# Nanobody substitutions against a 4-oxalocrotonate tautomerase family enzyme

The target is a bacterial enzyme of the 4-oxalocrotonate tautomerase family.

Target sequence: MPFVNLKLVKGQTTSEQKKLIIEGITDLIVNIMGRDRNFTVITIDELEKDQWAIGGETFDHLSFEKRIVSFVNIKVSKGTTNPNEMERMMKATKELMISILGTCDETSYFIIDELNPDGWGFDGMSMSERNKG

Starting nanobody: DVQLVESGGGLVQAGGSLRLSCAASGFGSNSNMVYWGRQAPGKGREWVSGIMQAVDRTYYASSVKGRFTISRDNAKNTLYLQMNNLKPEDTALYYCATIKSVRSPGSRVKQYWGQGTQVTVSS

In silico complex, binder last:
Amino acid sequence: MPFVNLKLVKGQTTSEQKKLIIEGITDLIVNIMGRDRNFTVITIDELEKDQWAIGGETFDHLSFEKRIVSFVNIKVSKGTTNPNEMERMMKATKELMISILGTCDETSYFIIDELNPDGWGFDGMSMSERNKG
Amino acid sequence: DVQLVESGGGLVQAGGSLRLSCAASGFGSNSNMVYWGRQAPGKGREWVSGIMQAVDRTYYASSVKGRFTISRDNAKNTLYLQMNNLKPEDTALYYCATIKSVRSPGSRVKQYWGQGTQVTVSS
Repeated sequence: MPFVNLKLVKGQTTSEQKKLIIEGITDLIVNIMGRDRNFTVITIDELEKDQWAIGGETFDHLSFEKRIVSFVNIKVSKGTTNPNEMERMMKATKELMISILGTCDETSYFIIDELNPDGWGFDGMSMSERNKG
Repeated sequence: DVQLVESGGGLVQAGGSLRLSCAASGFGSNSNMVYWGRQAPGKGREWVSGIMQAVDRTYYASSVKGRFTISRDNAKNTLYLQMNNLKPEDTALYYCATIKSVRSPGSRVKQYWGQGTQVTVSS
């Protein structure tokens, strides 16, 4: 049941690389976090050069070719993860990105966003309501 | 401290098969990714196939899926790439790689590459 936001800078990744990243992150979520593959949803947003900033600078000034950036946000219900899973996910996702892209900028944030089960859901039902069985 | 040595390359006619080997020291203990890459003359590096060790699953670039099979033998510390139905566009220097944690401040993982083994596919 996780929802994933993946943000990239337009032009830094190819369609093939995005496909491999989607496959890899999905498999990590299923096998490390024990989530249902059929309800693991990933969306990708590609931002323009002037929509991504590090230290107050956009890619008009940052090295577009050396600074390959990403942002991964994984939304899950509070109480459904543990520190071991979180650490394994962060390490494995970074290694996946490096293998596919050749590098991964050190400023690439990875968030496991634990949400109140009352405040999110799918198919018109909250996660709290789904947990009642 | 990671050593990677590829072998099994050679000249083969289109439609043929080759099996590449990568003898390694230390891969498979602390890495999440072991993989094959290739570089054709005048081209950049291309990712070919990998094993994500954290979940023990194999991945393939779409250009090789269905033709290539990656595997490993942990007892021999060896990574393999079985290449079937080879095409002239598969001609490249093939190298294995791994990502391993290091104790260096500011860098928690490092990539290691072998020197590569040449595969040439004639039509």

Every structure and binding outcome here is computed, and none has been measured.

## Y59H

The first substitution replaces Y59 in the nanobody's CDR2. The starting design has no reliable docked model, so the tyrosine's contacts are unknown.

The mutant comes out ahead in the prediction and becomes the reference, the design that each new mutant is built on and compared with. H59 rests against target E23 and D27 and hydrogen-bonds to D27. A compact ring that can donate a hydrogen bond plausibly suits this acidic helix face, though tyrosine can donate one too.

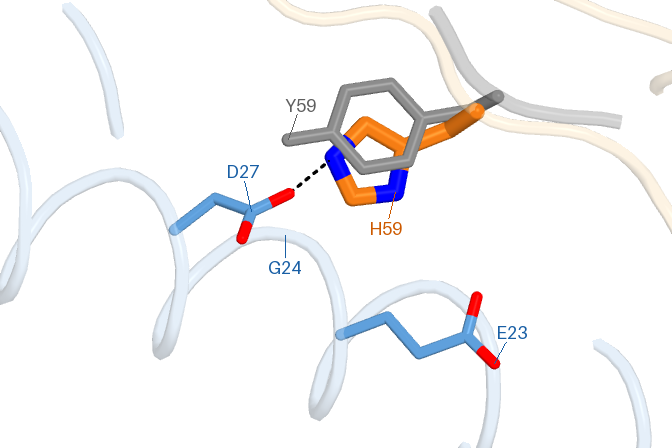
Y59H beside target E23, G24 and D27, with the old side chain in gray, the new one in orange and target residues in blue. In every panel, a dashed line is a polar contact in that particular model; the description keeps to bonds found in a majority of the models.

## R108L

R108 in CDR3, which only grazes target K94, becomes leucine.

Predicted affinity is far lower, and the reference stands. The mutant has no dependable placement on the target, a larger effect than the arginine's marginal contact can explain.

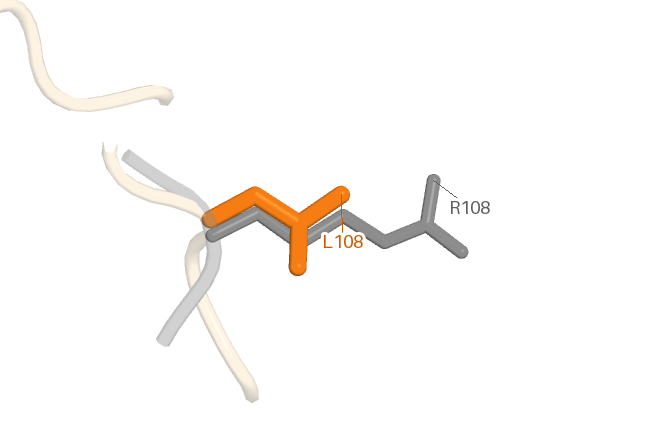
R108L, with no target residue near enough to be drawn.

## H59G+G106M

H59, which lies against target E23 and hydrogen-bonds to D27, loses its side chain. G106 in CDR3, just brushing target K94, becomes methionine.

This mutant is expected to be a much weaker binder and is dropped. It no longer docks convincingly. Losing the histidine's contacts could be responsible, as could putting bulk on a flexible loop glycine.

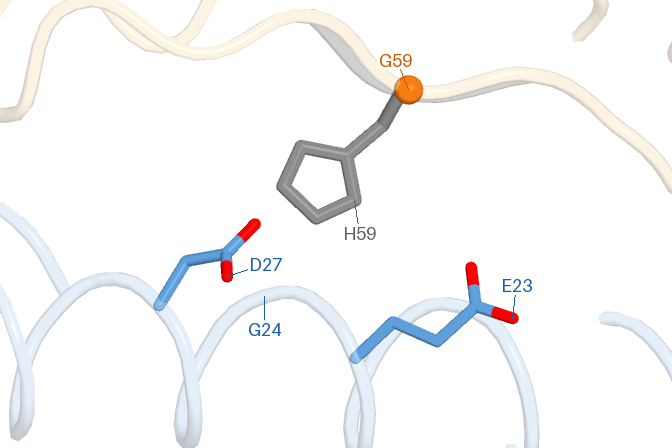
H59G laid onto the reference pose, with target E23, G24 and D27.

## V55I+V109L

Two valines each grow by one carbon. V55 in CDR2 touches target L28, N31 and I32, while V109 in CDR3 touches target K94 and I98.

The pair comes out far ahead in the prediction and is carried forward. I55 keeps the valine's partners and also reaches target D27, and L109 stays on target K94 and I98. Hydrogen bonds from binder S101 to target E95 and from binder S107 to target K94 disappear. Fuller hydrophobic packing probably outweighs those losses, but neither substitution can be credited alone.

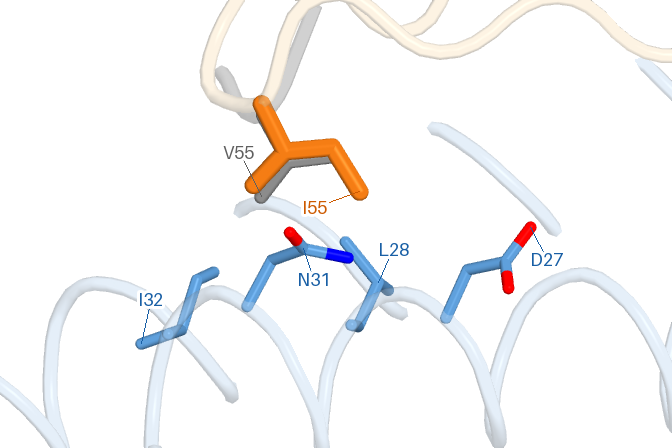
V55I with target D27, L28, N31 and I32.

## H59Y

Binder position 59 returns to tyrosine. In the current reference, the histidine touches target E23 and hydrogen-bonds to D27.

Predicted affinity is lower, so H59 stays. The tyrosine keeps that hydrogen bond and covers target E23, G24 and D27. Binder M52 gains contact with target L96, while binder S62 loses its hydrogen bond to target K19. These mixed changes don't clearly explain the decline.

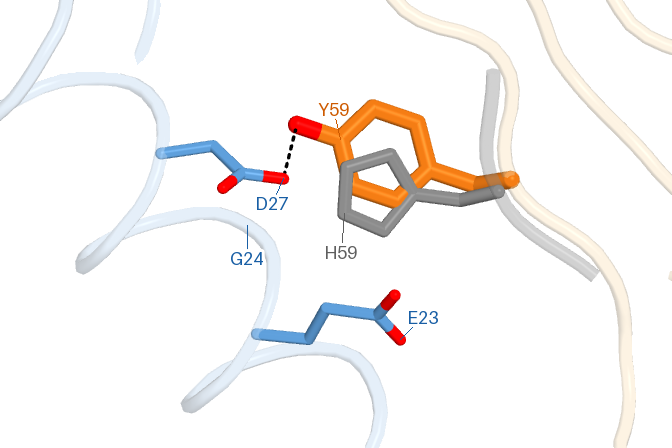
H59Y with target E23, G24 and D27.

## Q111Y

Q111 in CDR3 leans on target I98 and hydrogen-bonds to the backbone of target G102, in a loop just past the helix. Here it becomes tyrosine.

The mutant falls far behind in the prediction and is discarded. No trustworthy bound arrangement emerges. A rigid ring may not fit where the slimmer, flexible glutamine reaches the target backbone.

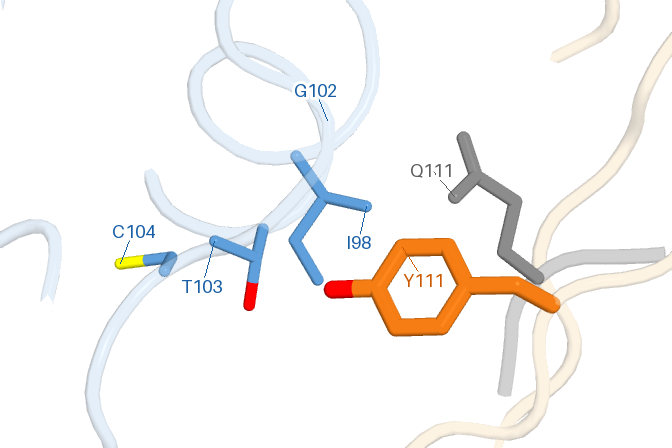
Q111Y laid onto the reference pose, with target I98, G102, T103 and C104.

## Y35H+H59Y

Y35 in CDR1, which sits against target S99, becomes histidine. H59, touching target E23 and hydrogen-bonded to D27, becomes tyrosine.

The combination is expected to be a stronger binder and is the new reference. H35 keeps the contact with target S99 and adds a hydrogen bond to it, while framework W47 trades packing for a hydrogen bond to the same serine. Y59 again covers target E23, G24 and D27. Binder M33 gains contact with target E95, binder M52 exchanges target G24 for L96, and binder S62 releases target K19.

Since H59Y alone lowers predicted affinity, the gain points to Y35H, at least alongside Y59. The smaller ring probably allows better hydrogen bonding around the target serine.

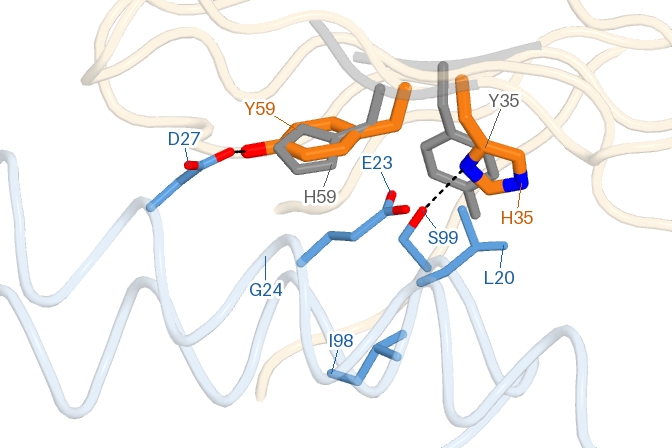
Y35H+H59Y with target L20, E23, G24, D27, I98 and S99.

## M33H+I99R

M33 in CDR1 contacts target E95, L96 and S99, with a backbone hydrogen bond to E95. I99 in CDR3 contacts target E95, I98 and S99. They become histidine and arginine, respectively.

Predicted affinity drops sharply, and neither is kept. The model cannot place this nanobody with confidence. Both substitutions put polar groups where nonpolar side chains meet the target helix, so either could be at fault.

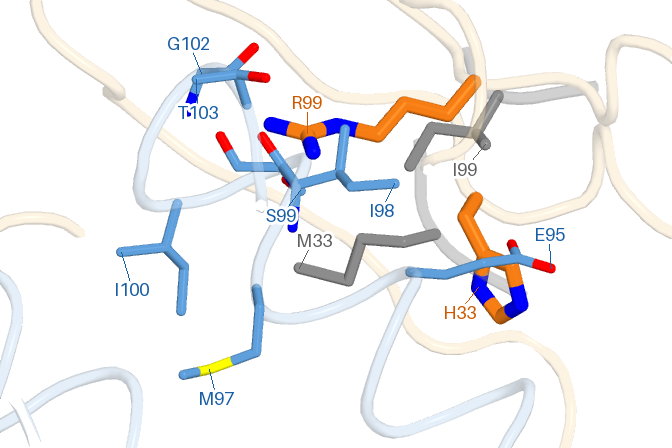
M33H+I99R laid onto the reference pose, with target residues including E95, I98, S99 and I100.

## I99V

Binder I99, resting on target E95, I98 and S99, is shortened by one carbon.

The mutant comes out about level in the prediction, and the reference keeps isoleucine. V99 still touches target E95 and I98 but not S99, and binder Q111 loses contact with target I98. Valine's similar branched, nonpolar shape apparently preserves enough of the fit.

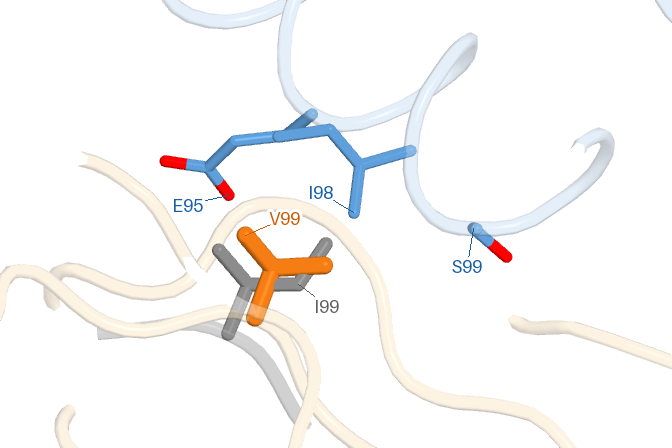
I99V with target E95, I98 and S99.

## Y59N

Asparagine replaces binder Y59, which spans target E23, G24 and D27 and hydrogen-bonds to D27.

A much weaker binder is expected, so Y59 remains. The mutant finds no convincing binding mode. Asparagine can also donate hydrogen bonds, which suggests that this position needs the reach and flat surface of a ring as well.

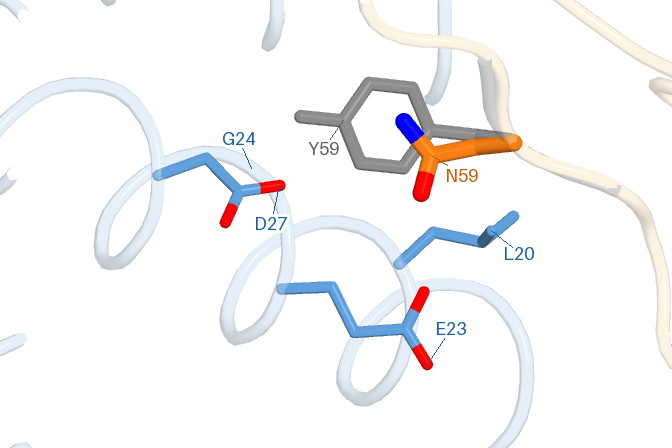
Y59N laid onto the reference pose, with target L20, E23, G24 and D27.

## N30D+I99V

N30 in CDR1, which has a backbone hydrogen bond with target K91, becomes aspartate. Binder I99, on target E95, I98 and S99, becomes valine.

Predicted affinity is essentially unchanged, and the reference stays. D30 makes no lasting contact, while V99 this time keeps the isoleucine's partners. Binder L109 gains contact with target E95, and binder M33 loses its backbone hydrogen bond to that glutamate. The link to target K91 appears dispensable.

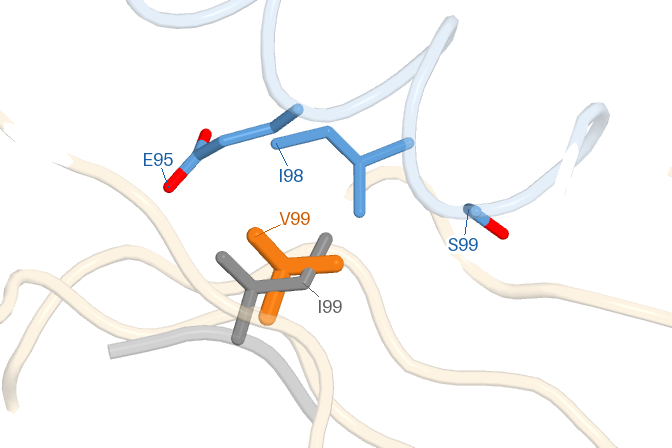
I99V from the double mutant, with target E95, I98 and S99.

## I99Y

Tyrosine takes the place of binder I99 against target E95, I98 and S99.

It comes out far behind in the prediction and is set aside. Y99 touches target I98 and S99 and hydrogen-bonds to the serine's backbone, but leaves target E95, which binder L109 now touches. Binder N30 and Q111 lose their contacts with target K91 and I98, respectively. The ring is probably too bulky here, and its new hydrogen bond does not compensate.

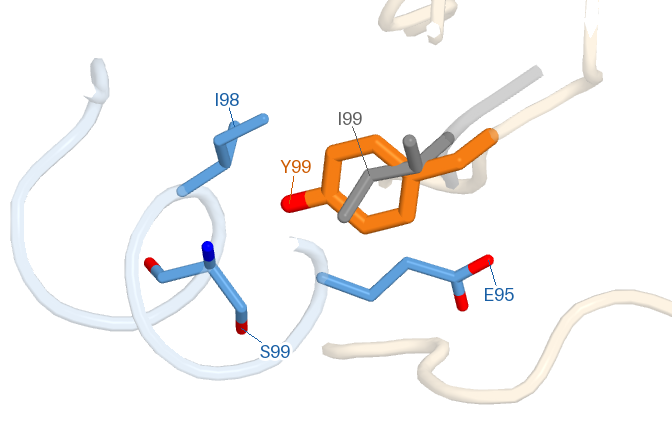
I99Y with target E95, I98 and S99.

## R108L

In the current reference, binder R108 forms a salt bridge with E106 in a target loop. Leucine removes its charge.

The prediction is about even, and the reference retains arginine. L108 has no persistent target contact, so the salt bridge seems to add little. The same substitution is very costly in the earlier Y59H design, perhaps because that interface has less support elsewhere.

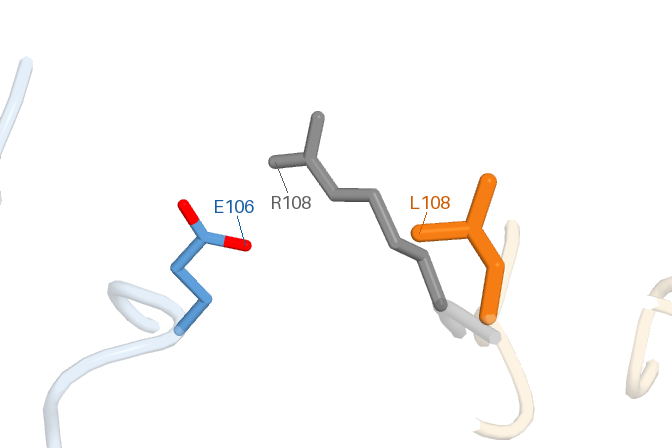
R108L with target E106.

## A54V+I99V

A54 in CDR2 has no consistent target contact, and binder I99 lies on target E95, I98 and S99. Both become valine.

The mutant is expected to bind about as well as the reference and is not adopted. V54 reaches target I32, and V99 touches target E95 and I98. Binder M52 picks up target G24, while binder M33 loses its backbone hydrogen bond to target E95. With I99V neutral alone, the added contact at position 54 seems to bring little.

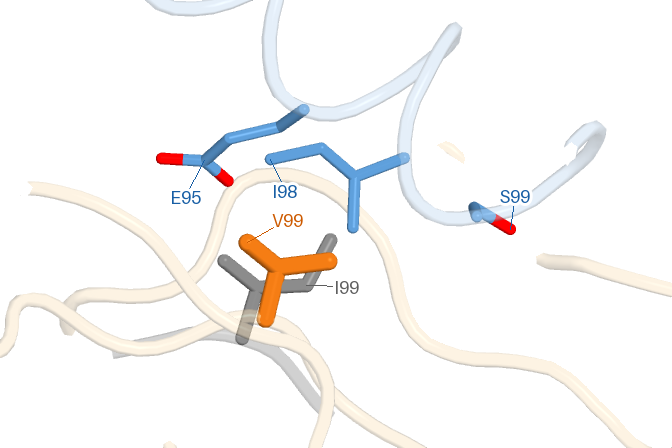
I99V from this pair, with target E95, I98 and S99.

## I55S

Binder I55, nestled among target D27, L28, N31 and I32, becomes serine.

Predicted affinity is much lower, and I55 is retained. No reliable complex is modelled. A small polar side chain presumably cannot cover the hydrophobic patch formed by target L28 and I32.

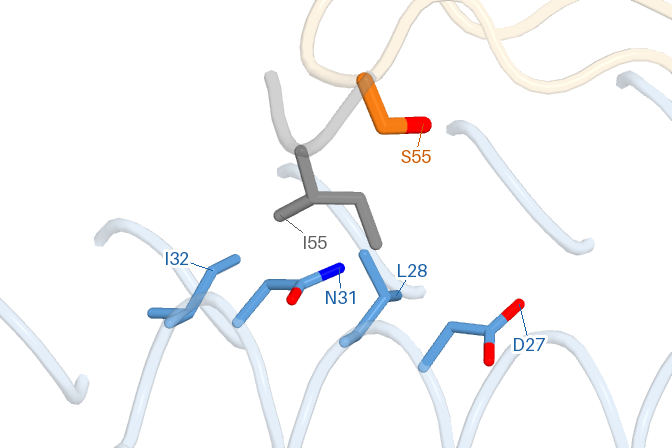
I55S laid onto the reference pose, with target D27, L28, N31 and I32.

## I99N

Binder I99, in contact with target E95, I98 and S99, changes to asparagine, which is similar in size but polar.

The mutant lands far behind in the prediction, leaving the reference in place. N99 touches target I98, hydrogen-bonds to target E95 and makes a backbone hydrogen bond with target K94. However, the nanobody shifts, and CDR1 residues N30, N32 and M33 lose hydrogen bonds to target K91 and E95. Satisfying the new amide may come at that loop's expense.

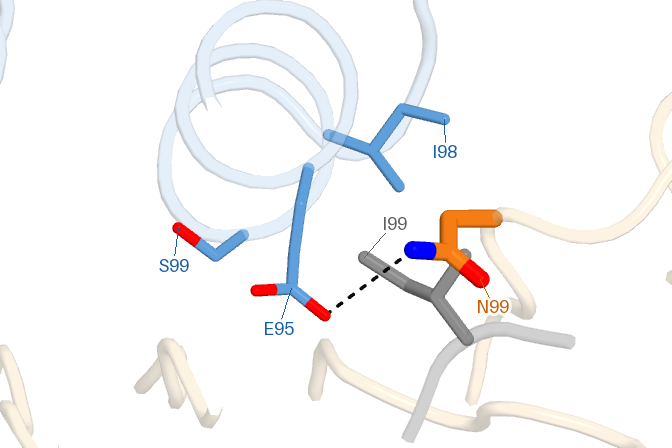
I99N with target E95, I98 and S99.

## N32D+Y59H

N32 in CDR1, which touches target A92 and E95 and hydrogen-bonds to E95, becomes aspartate. Binder Y59, lying over target E23, G24 and D27, becomes histidine.

Predicted affinity is lower, and the pair is not kept. D32 forms a salt bridge with target K91 but puts its negative charge beside target E95. H59 keeps the hydrogen bond to target D27 while covering less of the helix, and binder R108 loses its salt bridge. Charge repulsion is a plausible cause, though the two substitutions are not separated in this background.

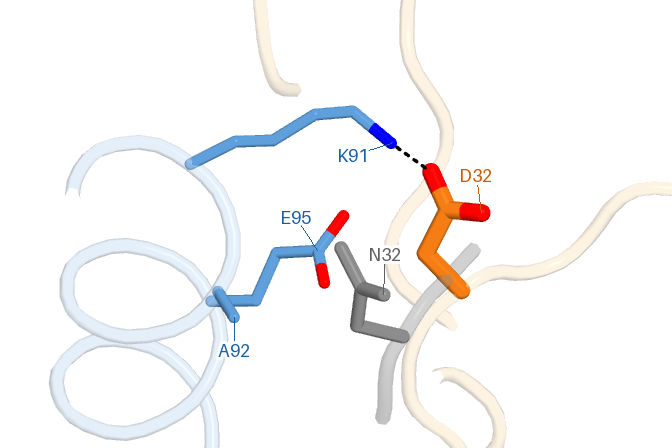
N32D with target K91, A92 and E95.

## The final design and what the target favors

The best design is the reference established by Y35H+H59Y. Because position 59 is back to tyrosine, it differs from the start by Y35H+V55I+V109L. Its predicted affinity is far higher than the starting nanobody's, and its interface is modelled with confidence.

Final nanobody: DVQLVESGGGLVQAGGSLRLSCAASGFGSNSNMVHWGRQAPGKGREWVSGIMQAIDRTYYASSVKGRFTISRDNAKNTLYLQMNNLKPEDTALYYCATIKSVRSPGSRLKQYWGQGTQVTVSS

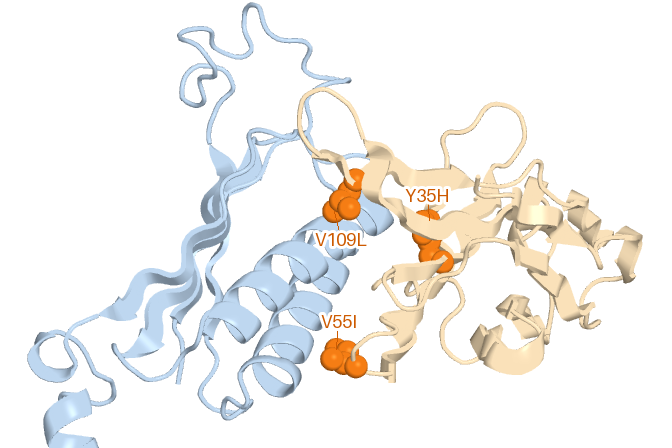
The whole final complex, with the target in pale blue, the binder in pale orange and the side chains that differ from the start as orange spheres.

The predictions favor a binder that covers two helical stretches of the target. Along target E23 to I32, they favor a branched hydrophobic residue at binder position 55 and a ring at 59 that hydrogen-bonds to target D27. Histidine or tyrosine can fill that role, depending on the rest of the design. Binder R57 also forms a salt bridge with target D27, though its importance is untested.

Along target K91 to I100, they favor histidine at binder position 35, bonding to target S99 alongside binder W47, and a compact aliphatic residue, isoleucine or valine, at binder position 99. The preferred design also has L109 against target K94 and I98, and keeps a neutral N32, a nonpolar M33 and a slender Q111.

The predictions argue against small polar residues at binder positions 55 and 59, bulky or polar ones at 99, tyrosine at 111 and possibly a negative charge near target E95. Binder positions 30, 54 and 108 look more tolerant in the final background. An added hydrogen bond or salt bridge is not expected to help if it disturbs the surrounding fit.